# Designing a nanobody against a Talaromyces DUF7907 protein

The target is a DUF7907 domain-containing protein from Talaromyces, possibly a single domain of it: MRFSTISLLSLAAAAPVLGQNNGTYLKTHAGKYLGYTMVSRGIMIGLAVDGQSKASKASINSKGNLEIEIEGGESKAGMSLSDISGGPGNLSEVLIGYETPTKGFTFDQNGGLTLDEERFHGFFACREGGEEGQMYWATEETKTPDGCEKLSFAKVA

The starting nanobody, numbered sequentially along its chain: QVQLVESGGGLVQAGGSLRLSCAASGRTSSIIAMGWFRQAPGKEREFVAAIVWSSGRTYYADSVKGRFTISRDNAKNTVYLQMNSLKPEDTAVYYCAAKDKDDKGYSFFLGPSYWGQGTQVTVSS

All structures and binding outcomes here come from computer prediction, and none has been measured.

## The CDR2 and CDR3 loops

What happens if the nanobody takes Tyr59→Ser in CDR2, with Tyr106→Trp and Ser107→Pro in CDR3? Computed binding goes down relative to the starting design, our first baseline. The mutations shrink one aromatic side chain, enlarge another and stiffen the backbone. Neither design settles reliably on the target, so contacts cannot explain the drop.

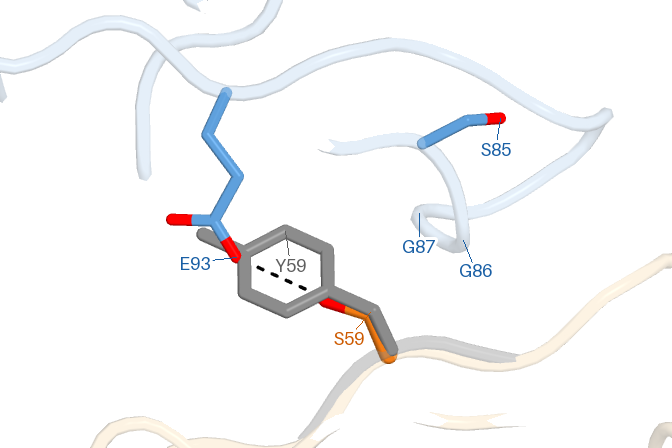
Tyr59→Ser near target Ser85, Gly86, Gly87 and Glu93, with the old binder overlaid on the new pose, the old side chain gray, the new one orange and target residues blue. Only one of the repeated predictions is pictured each time, with dashes for its possible hydrogen bonds; the discussion ignores those that don't recur across predictions.

How does the starting design respond to Tyr59→Lys, Lys99→Thr and Ser107→Arg? The predicted effect is negative. Positive charge arrives at binder positions 59 and 107 and leaves position 99 in CDR3, but no trustworthy binding arrangement emerges.

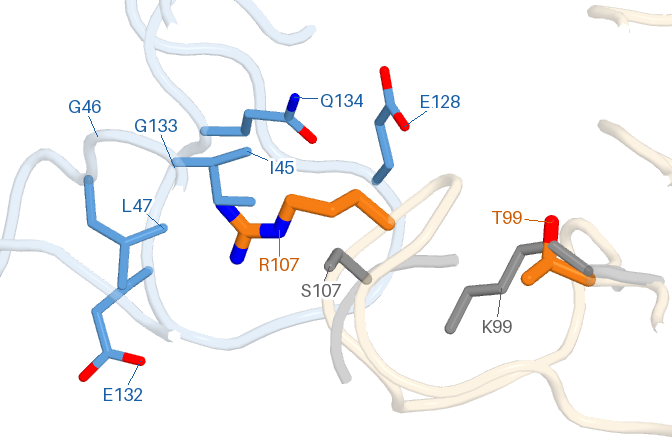
Ser107→Arg and Lys99→Thr near target Ile45, Leu47, Glu128 and Gln134, with the old binder overlaid on the new pose.

Suppose the next round combines Arg57→Tyr in CDR2 with Ser107→His and Phe109→Leu in CDR3: which way does it go? This variant is predicted to bind more weakly than the baseline. Rings replace a charged side chain and a small polar one, while position 109 stays hydrophobic. The nanobody's placement remains uncertain.

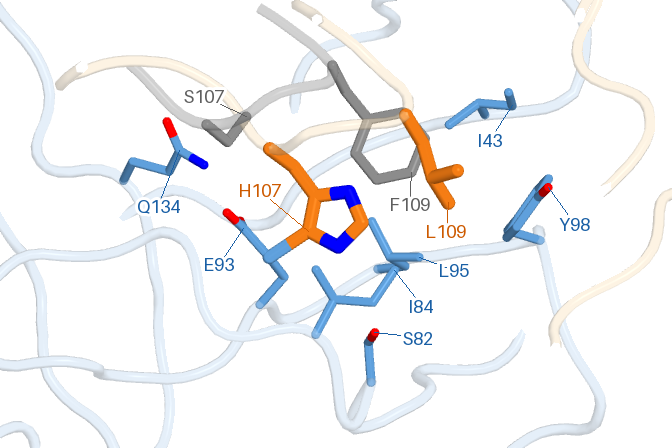
Ser107→His and Phe109→Leu with target Ile43, Ile84, Glu93, Leu95 and Gln134.

What about Thr58→Lys and Tyr59→Phe in CDR2, plus Gly105→Ser and Phe109→Gln in CDR3? Together they are expected to reduce affinity. Binder position 59 loses its hydroxyl and position 109 turns polar, but without a dependable model of the complex, no single mutation can be blamed.

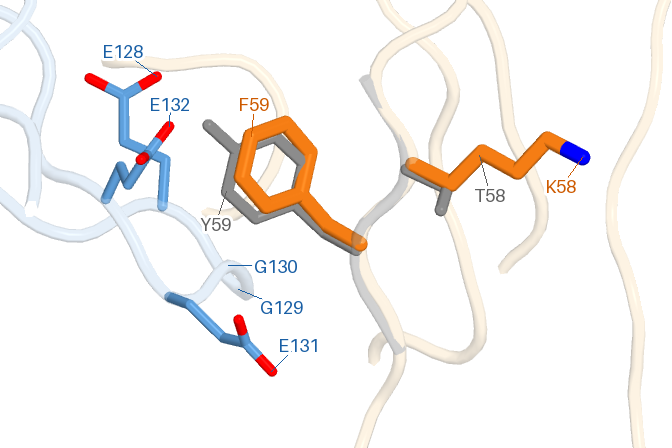
Tyr59→Phe and Thr58→Lys near the target stretch from Glu128 to Glu132, with the old binder overlaid on the new pose.

Where does changing only CDR3 lead, with Lys104→Gly, Ser107→Gly and Phe109→Tyr? Computed binding falls below the baseline. The glycines give the loop more freedom and the tyrosine adds a hydroxyl, yet the nanobody finds no well-defined site.

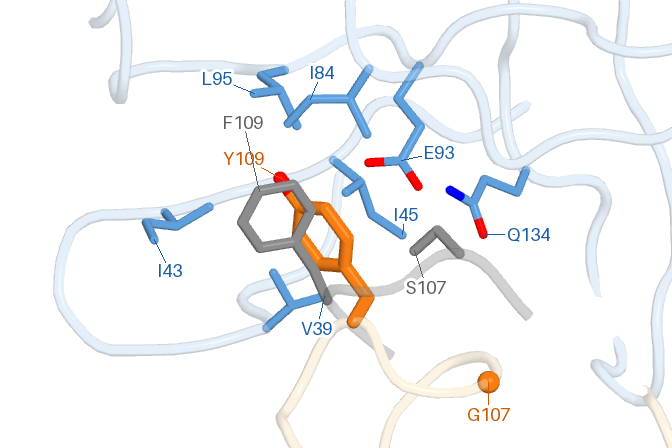
Phe109→Tyr and Ser107→Gly with target Val39, Ile43, Ile45, Ile84, Leu95 and Gln134.

How does another CDR3 set fare: Lys99→Arg, Gly105→Leu, Tyr106→His and Phe109→Asn? Its predicted effect is negative. The loop gains bulk at 105 and loses hydrophobic surface at 109, with no reliable contacts to interpret. The starting design remains the baseline.

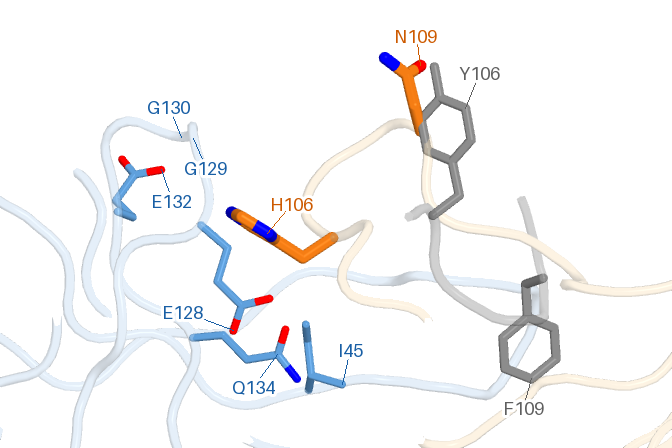
Tyr106→His and Phe109→Asn near target Ile45, Glu128, Glu132 and Gln134, with the old binder overlaid on the new pose.

## CDR3 positions 106 and 107

What does Ser107→Gly do by itself? Computed binding goes up sharply, and this variant becomes the baseline. The nanobody now has a well-defined position, with the backbone of its Gly107 hydrogen-bonding to Gln134 and Tyr136 on a target strand.

Glycine has no side chain and can adopt backbone angles that other residues find costly, which probably lets the loop lie close to that strand. This would fit the earlier rounds with Pro, Arg or His here, though they carried other changes too. The same glycine appeared alongside Lys104→Gly and Phe109→Tyr, so one or both of those apparently cancel its benefit.

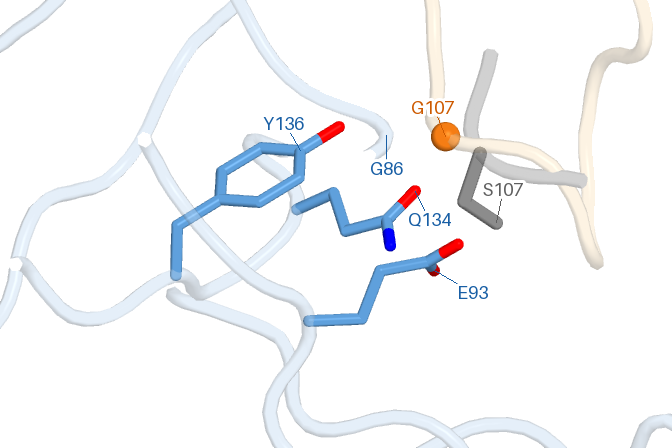
Ser107→Gly with target Gly86, Glu93, Gln134 and Tyr136.

With Gly107 in place, what comes of Tyr106→Arg next door? Predicted binding is essentially unchanged, so the baseline keeps tyrosine. The binder's Tyr106 rests against target Gly130 and Gln134 and hydrogen-bonds to the backbone of Glu132. Arginine preserves that bond but instead lies against target Glu131, forming a salt bridge with it. The charge suits this acidic loop, but the new pairing seems only to repay the lost aromatic packing.

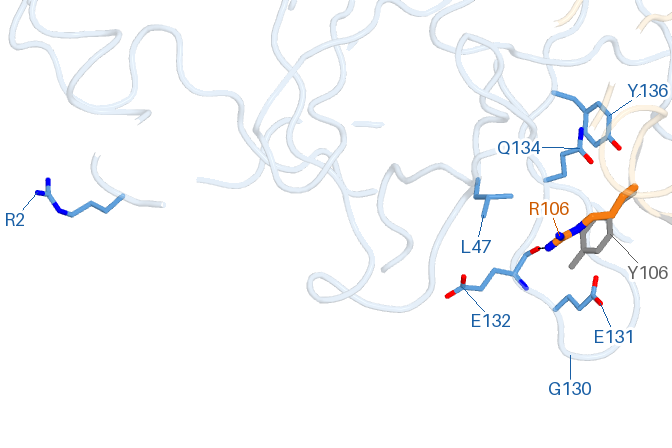
Tyr106→Arg with target Gly130, Glu131, Glu132 and Gln134.

## Around target Asp83 and Ile84

What follows from Ala33→Leu in CDR1, together with Arg57→Leu, Tyr59→Phe and Phe109→Ile? The variant is predicted to bind far more weakly, and its placement becomes uncertain.

In the baseline, binder Ala33 grazes target Ile84, while Arg57 lies against Asp83 and forms a salt bridge with Glu99. Binder Tyr59 packs against target Ser82, Ile84, Leu95 and Tyr98, and hydrogen-bonds to both the side chain and backbone of Asp83. Binder Phe109 covers a hydrophobic patch of target Val39, Ile43, Ile45, Ile84 and Leu95. Removing the charge at 57 and the hydroxyl at 59 plausibly deprives the acidic residues of partners, although this round cannot separate the causes.

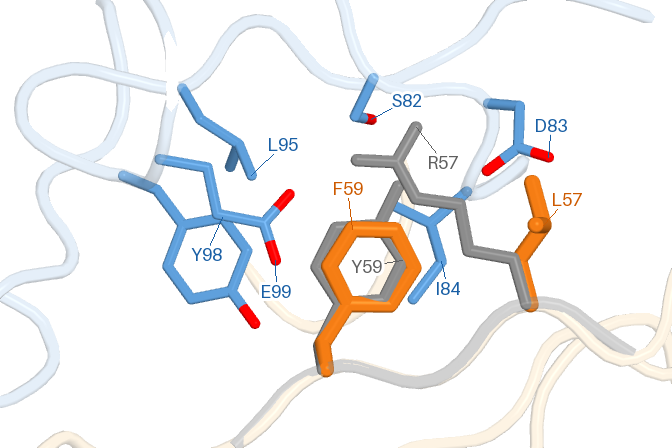
Tyr59→Phe and Arg57→Leu overlaid on the baseline pose, with target Ser82, Asp83, Ile84, Leu95, Tyr98 and Glu99.

And if the baseline takes Ala33→Ile, Ser55→Gly in CDR2, Tyr59→Ser and Gly107→Asn? Computed binding drops steeply, and the defined complex disappears. Glycine at binder position 55 lacks the hydroxyl that serine offers target Asp83, and serine at 59 is probably too short to replace the tyrosine. Asparagine also restores a side chain at 107, while isoleucine adds bulk beside target Ile84. Any of these could contribute.

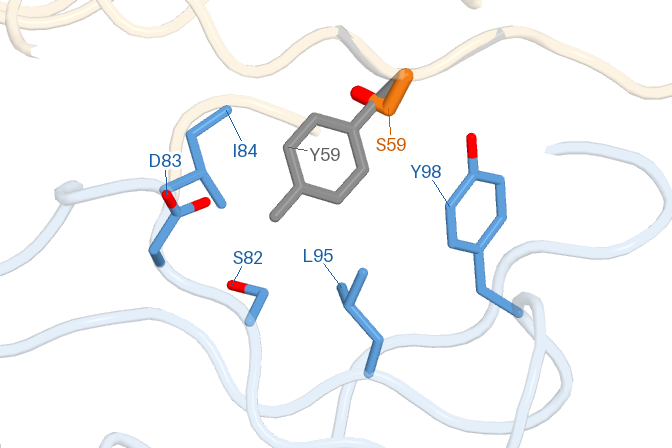
Tyr59→Ser overlaid on the baseline pose, with target Ser82, Asp83, Ile84, Leu95 and Tyr98.

What difference does one hydroxyl make, in Phe109→Tyr alone? The predicted effect is strongly negative. The binder's phenylalanine sits among target valine, isoleucine and leucine side chains, whereas the tyrosine variant has no reliable placement. A hydroxyl is costly to bury without a partner, and this patch probably offers none. That may also explain why Gly107 brought no gain when first paired with Tyr109.

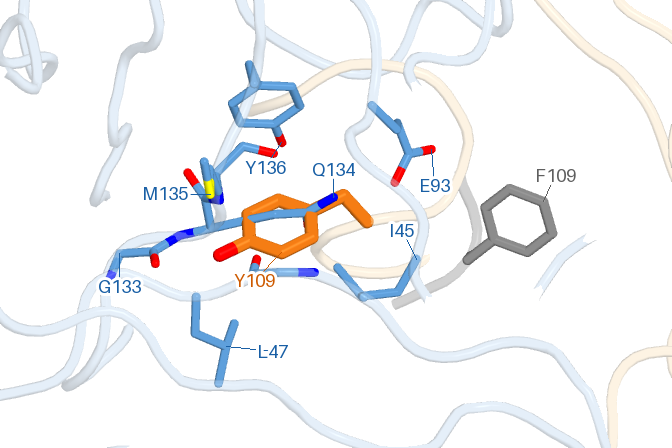
Phe109→Tyr overlaid on the baseline pose, with target Ile45, Leu47, Glu93, Gln134 and Tyr136.

## The target loop from Asp83 to Asn90 and its neighbors

How much does Lys99→Leu in CDR3 matter? It is expected to reduce affinity greatly, so the baseline stands. Both side chains only brush target Gly86, which does not explain the result. The losses appear elsewhere: binder Ile32 leaves target Ser85, Ser55 loses its hydrogen bond to Asp83, and Tyr106 loses its bond to the Glu132 backbone. The lysine may help hold the binding loops in position.

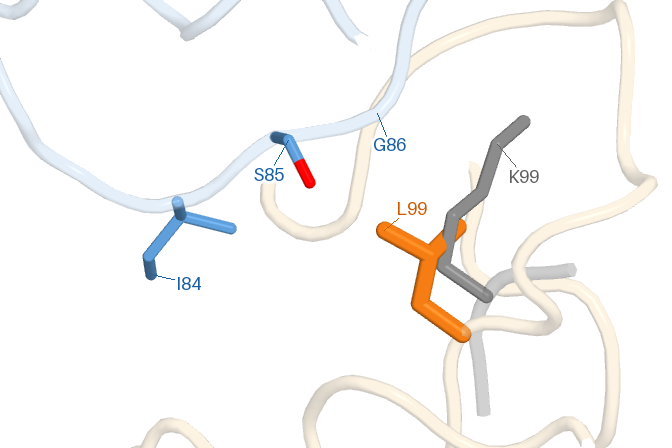
Lys99→Leu with target Ile84, Ser85 and Gly86.

What happens when Arg57→Asn and Lys101→His accompany Tyr106→Arg? Computed binding goes up, and all three mutations enter the baseline. Binder Asn57 gives up arginine's salt bridge with target Glu99 but still lies against Asp83 and now hydrogen-bonds to it. In CDR3, His101 lightly touches target Gly89, where lysine had no lasting contact. Arg106 again trades the tyrosine's packing for a salt bridge with target Glu131, keeping the bond to the Glu132 backbone. Since Arg106 was neutral alone, the gain likely comes from the other mutations or from the combination.

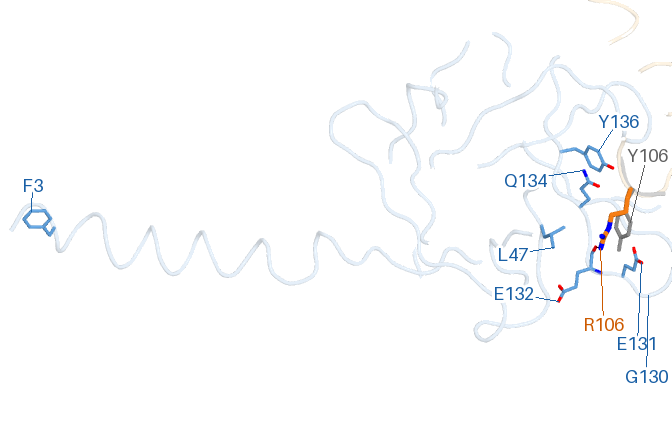
Tyr106→Arg with target Gly130, Glu131, Glu132 and Gln134.

How does this baseline respond to Ser55→Thr, His101→Arg, Gly105→Ala and Phe109→Tyr? The variant is predicted to bind much more weakly and is set aside. Binder Thr55 keeps the hydrogen bond to target Asp83, but Arg101 loses the light contact with Gly89. Ala105 packs against target Glu128, replacing the backbone hydrogen bond that glycine made.

This time Tyr109 stays on the hydrophobic patch and adds a backbone hydrogen bond to target Glu93, while binder Leu110 gains contact with Gln134. The contacts alone do not account for so large a drop. Tyr109 is a suspect, given its result alone, but the other mutations may share responsibility.

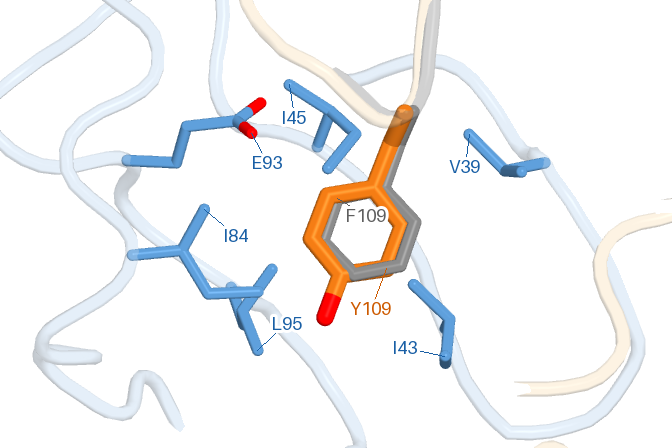
Phe109→Tyr with target Val39, Ile43, Ile45, Ile84, Glu93 and Leu95.

What is the result of Ile32→Val and Ala33→Val in CDR1, with Asp102→Asn and Phe109→Ile in CDR3? The set is expected to enhance affinity and is carried forward. Binder Val33 packs against target Ile84, which alanine only grazed. Val32 exchanges isoleucine's packing on target Ser85 for light contacts with Ser85, Gly86 and Asn90. Position 102 loses a negative charge and still has no steady partner.

Binder Ile109 keeps target Val39, Ile45 and Ile84, gives up packing on Ile43, Glu93 and Leu95, and hydrogen-bonds to Glu93 through its backbone. Elsewhere, framework Lys65 gains contact with target Glu99, and framework Phe47 leaves Val39. No mutation can take sole credit, but isoleucine is evidently tolerated at 109, so the earlier loss with Ile109 probably owed much to its companion mutations.

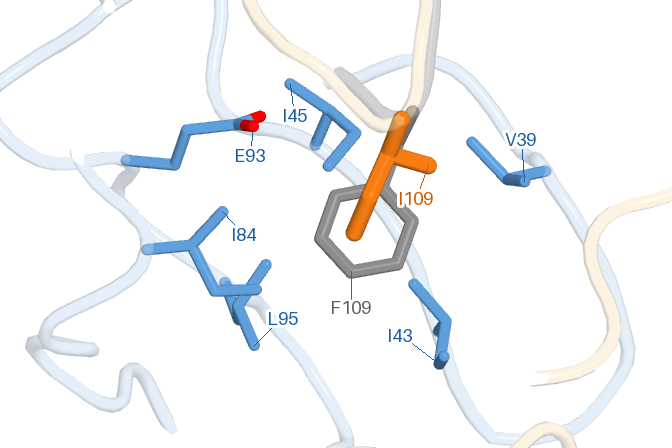
Phe109→Ile with target Val39, Ile43, Ile45, Ile84, Glu93 and Leu95.

## The whole interface

This last baseline is the best design, with a confidently modelled interface and far stronger predicted binding than the start: QVQLVESGGGLVQAGGSLRLSCAASGRTSSIVVMGWFRQAPGKEREFVAAIVWSSGNTYYADSVKGRFTISRDNAKNTVYLQMNSLKPEDTAVYYCAAKDHNDKGRGFILGPSYWGQGTQVTVSS

It carries Ile32→Val, Ala33→Val, Arg57→Asn, Lys101→His, Asp102→Asn, Tyr106→Arg, Ser107→Gly and Phe109→Ile.

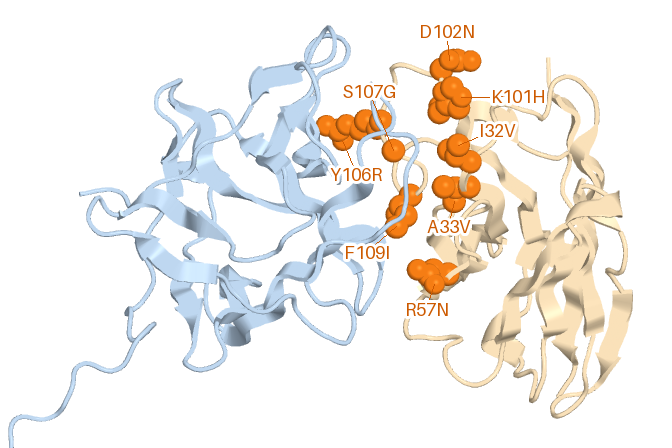
The final complex, with the target pale blue, the binder pale orange and side chains that differ from the start as orange spheres.

The predictions most clearly favor glycine at binder position 107, where the backbone meets target Gln134 and Tyr136. The backbones of binder Phe108 and Ile109 also bond to target Glu93. The patch around target Val39, Ile45 and Ile84 favors a purely hydrophobic side chain at 109, Phe or Ile, flanked in the final design by binder Val33, Phe47, Val52 and Leu110.

Around target Asp83, the favored design presents hydrogen-bond donors at binder Ser55, Asn57 and Tyr59, with the tyrosine ring adding packing. Binder position 106 accepts Tyr or Arg beside target Glu131 and Glu132. The framework contributes too, with binder Tyr60, Asp62 and Lys65 meeting target Tyr98, Arg41 and Glu99, respectively.

The predictions argue most firmly against tyrosine at 109, leucine in place of Lys99 and a return to serine at 107. On weaker evidence from combined mutations, they also discourage other side chains at 107, replacing Tyr59 or Gly105, and putting leucine or isoleucine at 33.